Shaping a minibinder against an Orientia tsutsugamushi protein

The surface covered by the binder was mostly helical, a stretch of aromatic, polar and positively charged side chains with a short loop along the way. It belonged to a phage integrase central domain-containing protein from Orientia tsutsugamushi, and the sequence used may be just one domain of it.

Here is the target: MRNRIKERERKANDITFKELCYKYIEEYAKIYTINWQKDAARIYNYGKLLFLKKIREIKRNDIEQIFNDISQDGKYATANQFLVTLSSIFNKAIKWELIDRNPTLRIDINTKCKQEKDV

And here is the starting binder, 72 residues long: MSIEDSVDSLLSEDEDEDDEEALEKVFGKYDPYFSYLKRVIKENPNDEEIQKIAKSALYEYMSRQFRINFKQ

The two are predicted to dock like this:
């Protein structure tokens, strides 16, 4: 039963991705960044599939699938920006001690993004 | 970061239509108030009091819409 007690304590601290995004925008982005509105819109438009997931249950593959779907639509800059936004959110979650590692790590960005954005 | 700088950065960017569409989905797709405030800001560029009032109203509107969409 130690796992049940530990799971209760973890569940009390284990928030959904939607809750993490709310905290990120309200407590960090609105204060320290100029473009919090774009972060919020990008999260809402592309991150809704993750909203109800607990952040400790979000794996690299979950994020990589969304990234690849955006990229397959030819939206390489948008896919890279989505990944950058999520990485920033999860780095804040690490700083807030809500997770131990950033699940966006080692997702390769689109090098085609630079060509498409420049053209 | 000032409220006016945040609104100015948002409204002056024309670079990525995907970002503009997403902003409309989250903040403006159900309320002409967003569009009205954007128009007031655009059409009164030299009126400092109108700029301050309208940008503050737009920022507060967007903050409220964000909370509605993300808190629930």

Nothing was tested at the bench: all structures and effects on binding were predicted by a model. Each variant was built from, and compared with, the best design so far, which I'll call the template.

We begin with F27L and M62A. Phe27, in the binder's second helix, lay against the target's Trp36 and Gln37, and Met62, in the fourth helix, also touched Gln37. According to the prediction, this variant bound far worse than the template. It could not be placed reliably on the target. Shrinking both side chains may have hollowed out the interface, though their separate effects were unknown.

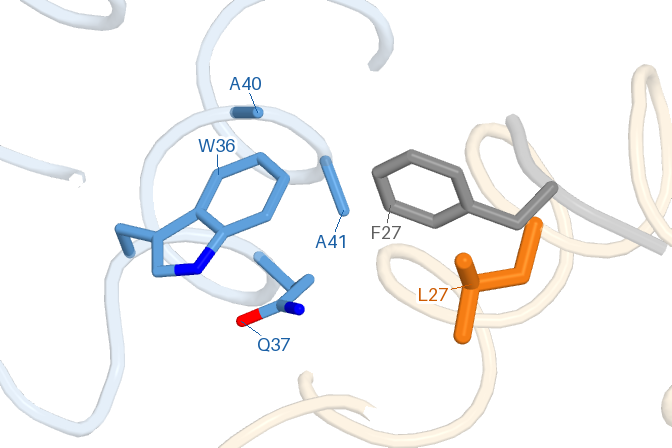
F27L near Trp36, Gln37, Ala40 and Ala41, with the old side chain gray, the new one orange and target residues blue. Each close-up shows one of several predicted models, with close polar atoms joined by dashes; the text goes by what most predictions agree on, which may be fewer bonds.

Next came L10R and D19S. Leu10, in the binder's first helix, rested on the target's Gln37, while Asp19, in the second, grazed Lys38. From what the model said, the pair likely diminished binding. Again no dependable pose emerged. Adding a positive charge and removing a negative one may have been unwelcome near a target lysine.

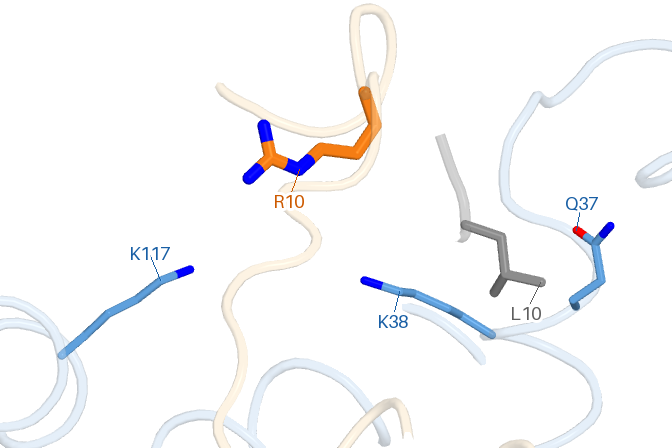
L10R laid onto the template's pose, near target Gln37, Lys38 and Lys117.

M1Q replaced the binder's first residue, which leaned on the target's loop at Thr33 and Ile34. Predicted binding after M1Q was on par with that of the template. The glutamine made no lasting contact, suggesting that the methionine had contributed little. The replacement was not kept.

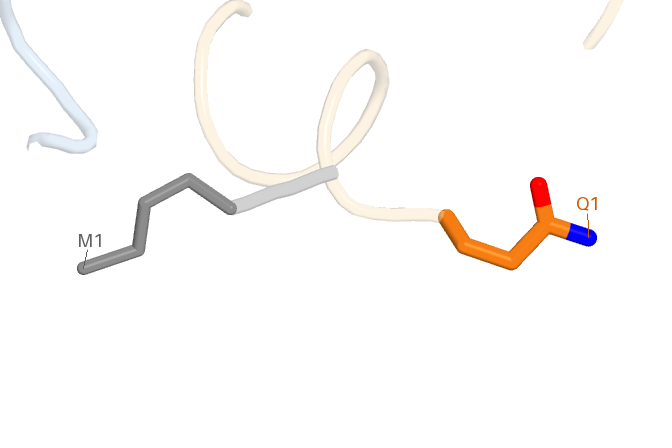
M1Q, with the old binder laid onto the new pose and no target residue close enough to draw.

At the binder's other end, Q72E changed a residue that only brushed the target's Lys18. For this variant, the computed strength of binding stayed about the same. The glutamate found no steady partner, probably because a chain end moves freely, and the starting design remained the template.

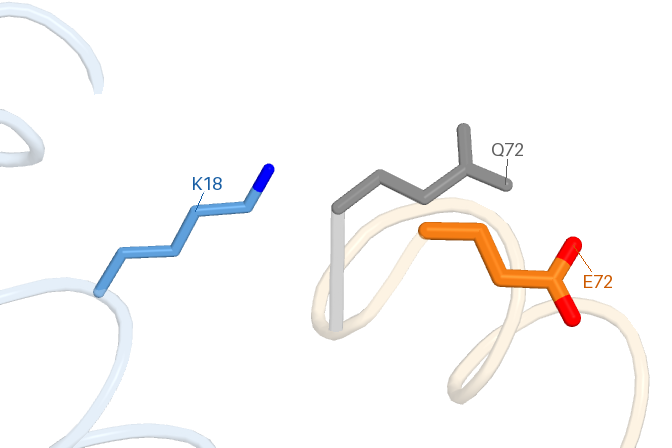
Q72E beside target Lys18.

S63T altered a serine in the binder's fourth helix that hydrogen-bonded to the target's Lys30. The prediction had this variant binding better than the template. Threonine kept the bond, the binder's Tyr59 gained one to the same lysine, and its Arg67 no longer sat near that like charge. These small adjustments may have helped, and S63T was carried forward.

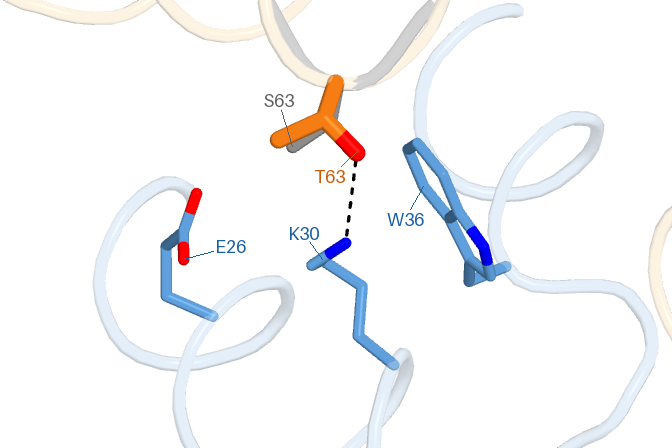
S63T among target Glu26, Lys30 and Trp36.

Along the same helix, F66V replaced a ring nestled among the target's Tyr22, Ile25, Glu26, Trp36 and Ala40. By the model's account, it likely weakened binding. Valine still touched Tyr22, Ile25 and Trp36 but missed Glu26 and Ala40, and the binder's Phe27 lost Trp36. Presumably valine was too short to fill this largely hydrophobic space.

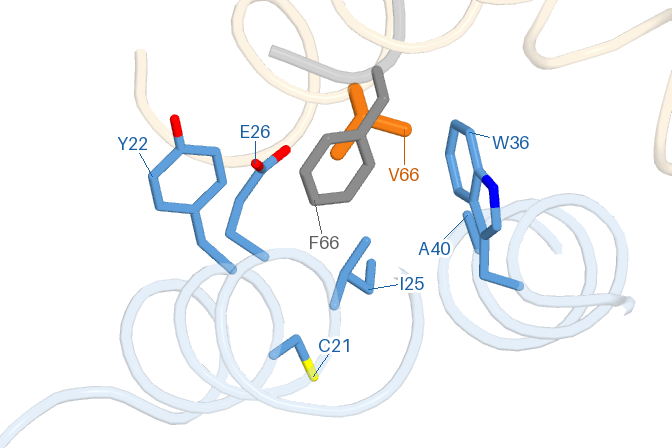
F66V surrounded by target Tyr22, Ile25, Glu26, Trp36 and Ala40.

A22Q and N69Y came together. The binder's Ala22, in the second helix, touched the target's Ala41 and Asn45, and its Asn69, in the fourth, touched Tyr44. Modelled binding after these replacements was better than that of the template. Gln22 made a backbone hydrogen bond with Asn45 and reached Tyr46, while Tyr69 lay against Tyr44. Either larger side chain could have helped by covering more surface, and both were kept.

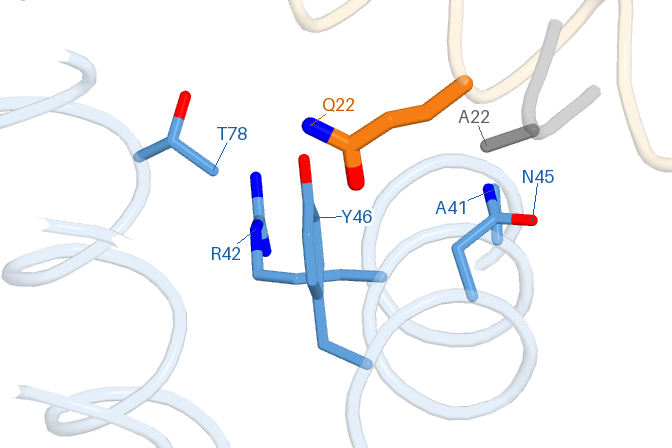
A22Q near target Ala41, Asn45 and Tyr46.

Then came E15W and F70S. The binder's Glu15, in a loop, barely reached the target's Lys38, whereas Phe70, in the fourth helix, sat among Cys21, Tyr22, Ala40, Ile43, Tyr44 and Phe51. For this variant, the expected strength of binding fell sharply. The model found no convincing pose. A small polar serine would suit that greasy pocket poorly, although the tryptophan may also have mattered.

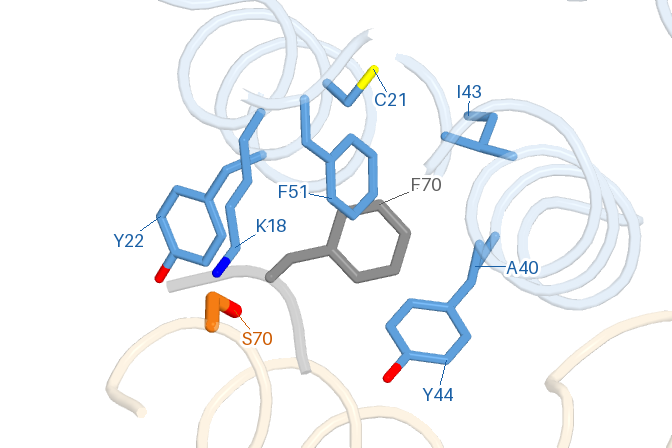
F70S laid onto the template's pose, near target Cys21, Tyr22, Ile43, Tyr44 and Phe51.

D19Y and L23I both lay in the binder's second helix. By now Asp19 formed salt bridges with the target's Lys38 and Arg42, and Leu23 rested on Gln37 and Lys38. According to the prediction, the variant bound much worse than the template. Tyrosine touched Lys38 but could form no salt bridge, and isoleucine only skimmed the surface. The lost charge, the altered branching or both could have been responsible.

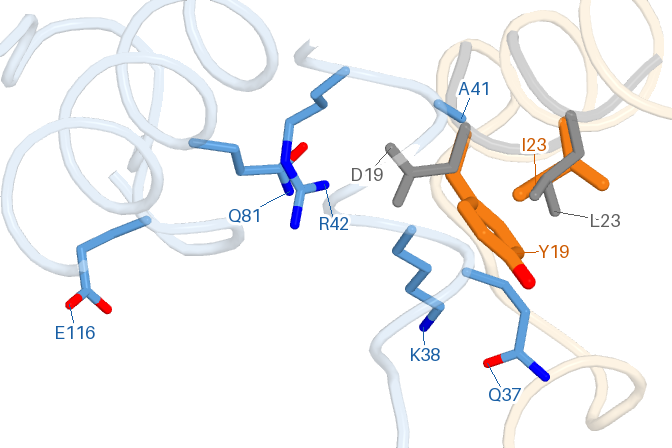
D19Y and L23I facing target Gln37, Lys38, Ala41 and Arg42.

S6A removed a hydroxyl from the binder's first helix, where Ser6 hydrogen-bonded to the target's Gln37 and the backbone of Ile34. From what the model said, S6A likely diminished binding. Alanine merely grazed Ile34 and Asn35, and farther away the binder's Tyr59 and Thr63 lost their bonds to the target's Lys30. The hydroxyl seemed to help hold the binder in position.

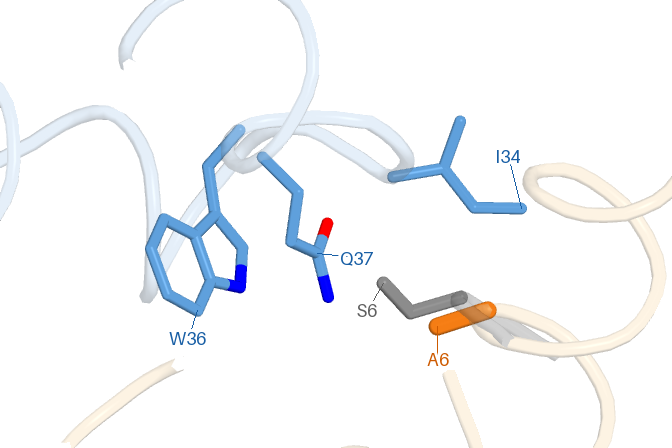
S6A near target Ile34, Trp36 and Gln37.

S6G and L10A changed that same serine along with the binder's Leu10, which now lay on the target's Gln37 and Lys38. Predicted binding afterward was far worse than that of the template. Neither new residue held a contact, the pose shifted, and the binder's Ser9 let go of the target's Ile34 and Asn35. The first helix had apparently lost its grip, and glycine may also have made it less stable.

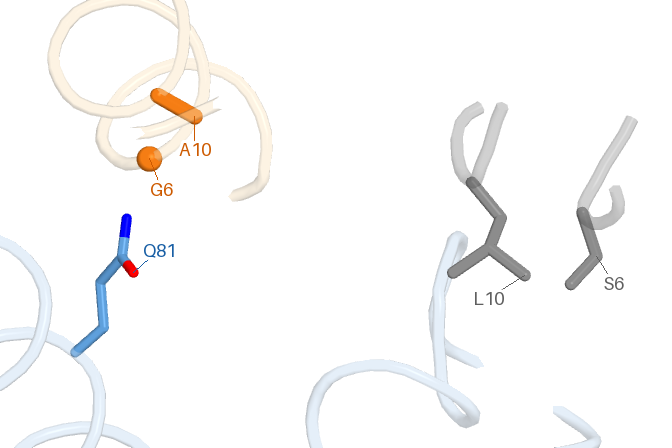
L10A and S6G, with the old binder laid onto the new pose and target Gln81 drawn.

V26F replaced a valine in the binder's second helix that touched the target's Ala41 and Tyr44. For this variant, the computed strength of binding grew. The ring kept those contacts and reached Ala40, while the binder's Lys29 gained a hydrogen bond to Tyr44. The small target alanines probably left room that valine had not filled. V26F joined the template.

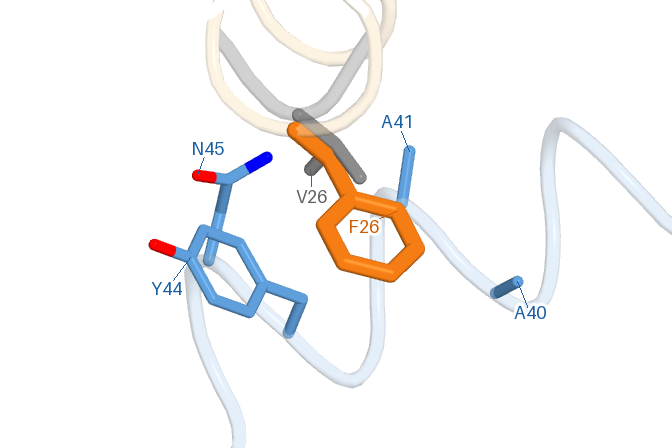
V26F beside target Ala40, Ala41, Tyr44 and Asn45.

T63S restored the binder's original serine where threonine had been hydrogen-bonding to the target's Lys30. In the prediction, this variant bound about as well as the template. Serine kept the bond and touched Trp36, though the binder's Tyr59 lost its bond to Lys30. The contacts did not explain why threonine's earlier advantage had vanished; perhaps it depended on the rest of the design. Thr63 stayed.

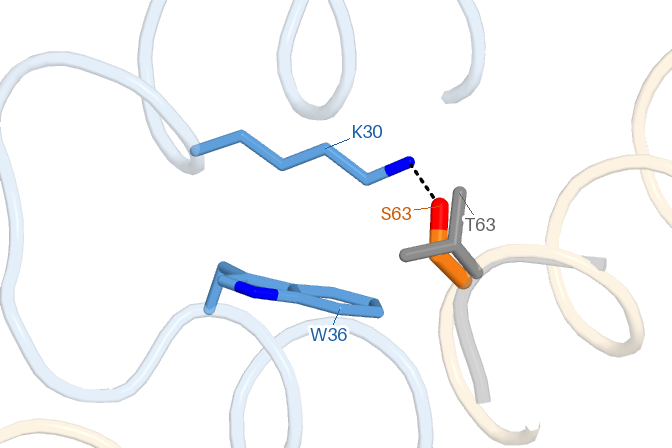
T63S near target Lys30 and Trp36.

E15T and D19E revisited the binder's acidic stretch, where Glu15 now formed a salt bridge with the target's Lys38, and Asp19 with Arg42. The model indicated that the pair likely enhanced binding. Thr15 hydrogen-bonded to Lys38, and Glu19 bridged both Lys38 and Arg42, although the binder's Asp18 lost its salt bridge to the target's Lys75. Glutamate's extra reach was a plausible reason, but neither replacement was tried alone. Both were kept.

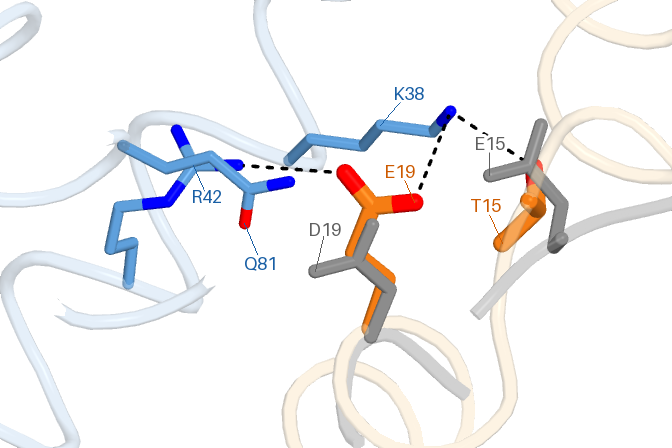
D19E and E15T near target Lys38, Arg42 and Gln81.

Y59W changed a tyrosine in the binder's fourth helix that lay on the target's Trp36 and hydrogen-bonded to it and to Lys30. Modelled binding after Y59W was on par with that of the template. Tryptophan touched both residues without the hydrogen bonds, so its broader ring may have made up for them. Tyr59 was retained.

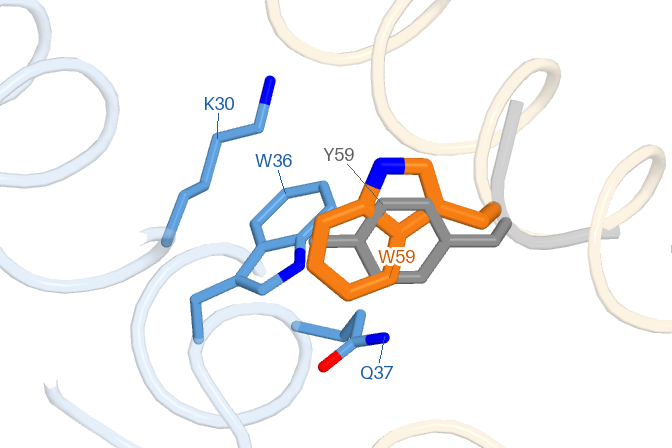
Y59W near target Lys30, Trp36 and Gln37.

F70L replaced the binder's ring that lay among the target's Lys18, Cys21, Tyr22, Ile43, Tyr44 and Phe51. For this variant, the predicted strength of binding dropped steeply, and no trustworthy pose remained. Since leucine is also hydrophobic, the pocket probably needed the ring's size and flat shape, which fitted the earlier result with serine.

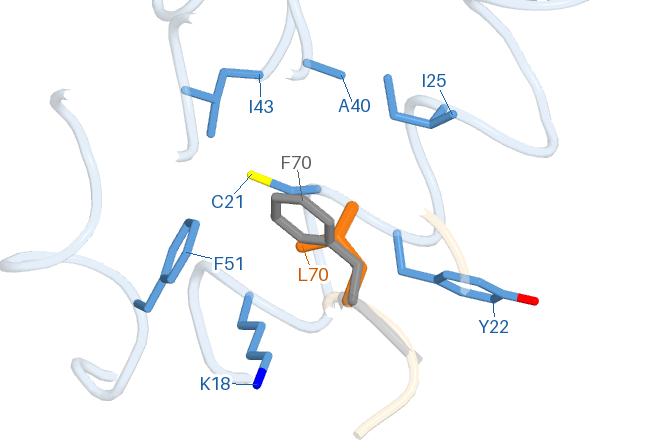
F70L among target Cys21, Tyr22, Ile43 and Phe51.

The best design overall thus carried E15T, D19E, A22Q, V26F, S63T and N69Y. It was predicted to bind far better than the starting binder, with a confidently modelled interface.

Its sequence was: MSIEDSVDSLLSEDTDEDEEEQLEKFFGKYDPYFSYLKRVIKENPNDEEIQKIAKSALYEYMTRQFRIYFKQ

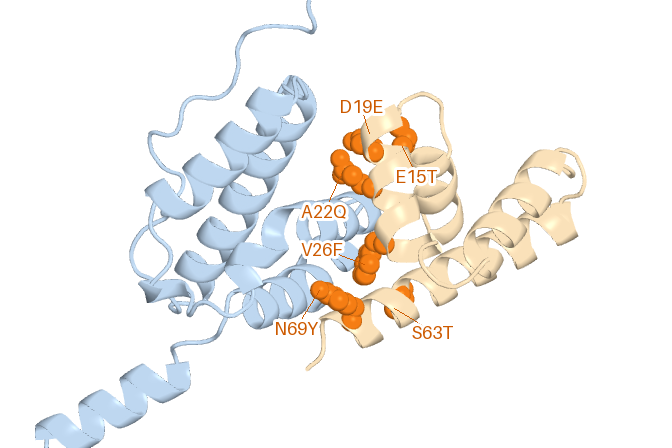
The final complex, with the target pale blue, the binder pale orange and side chains that differ from the start as orange spheres.

So what did this target want? Above all, the predictions favored aromatic rings: phenylalanine at binder positions 70 and 66, in the hydrophobic surface around the target's Tyr22, and at 26, over Ala40, Ala41 and Tyr44. They favored a serine hydroxyl at binder position 6 for the target's Ile34 backbone and Gln37. Facing Lys30, serine or threonine served at binder position 63, and tyrosine or tryptophan at 59.

On evidence from paired replacements only, they also favored an acid at binder position 19 for the target's Lys38 and Arg42, with threonine at 15, glutamine at 22 and tyrosine at 69, and keeping the binder's Leu10, Leu23, Phe27 and Met62 around the target's Gln37. The chain ends seemed to matter little. The changes to avoid, by these predictions, were shrinking the buried rings, removing the hydroxyl at position 6, and giving up the negative charge at 19.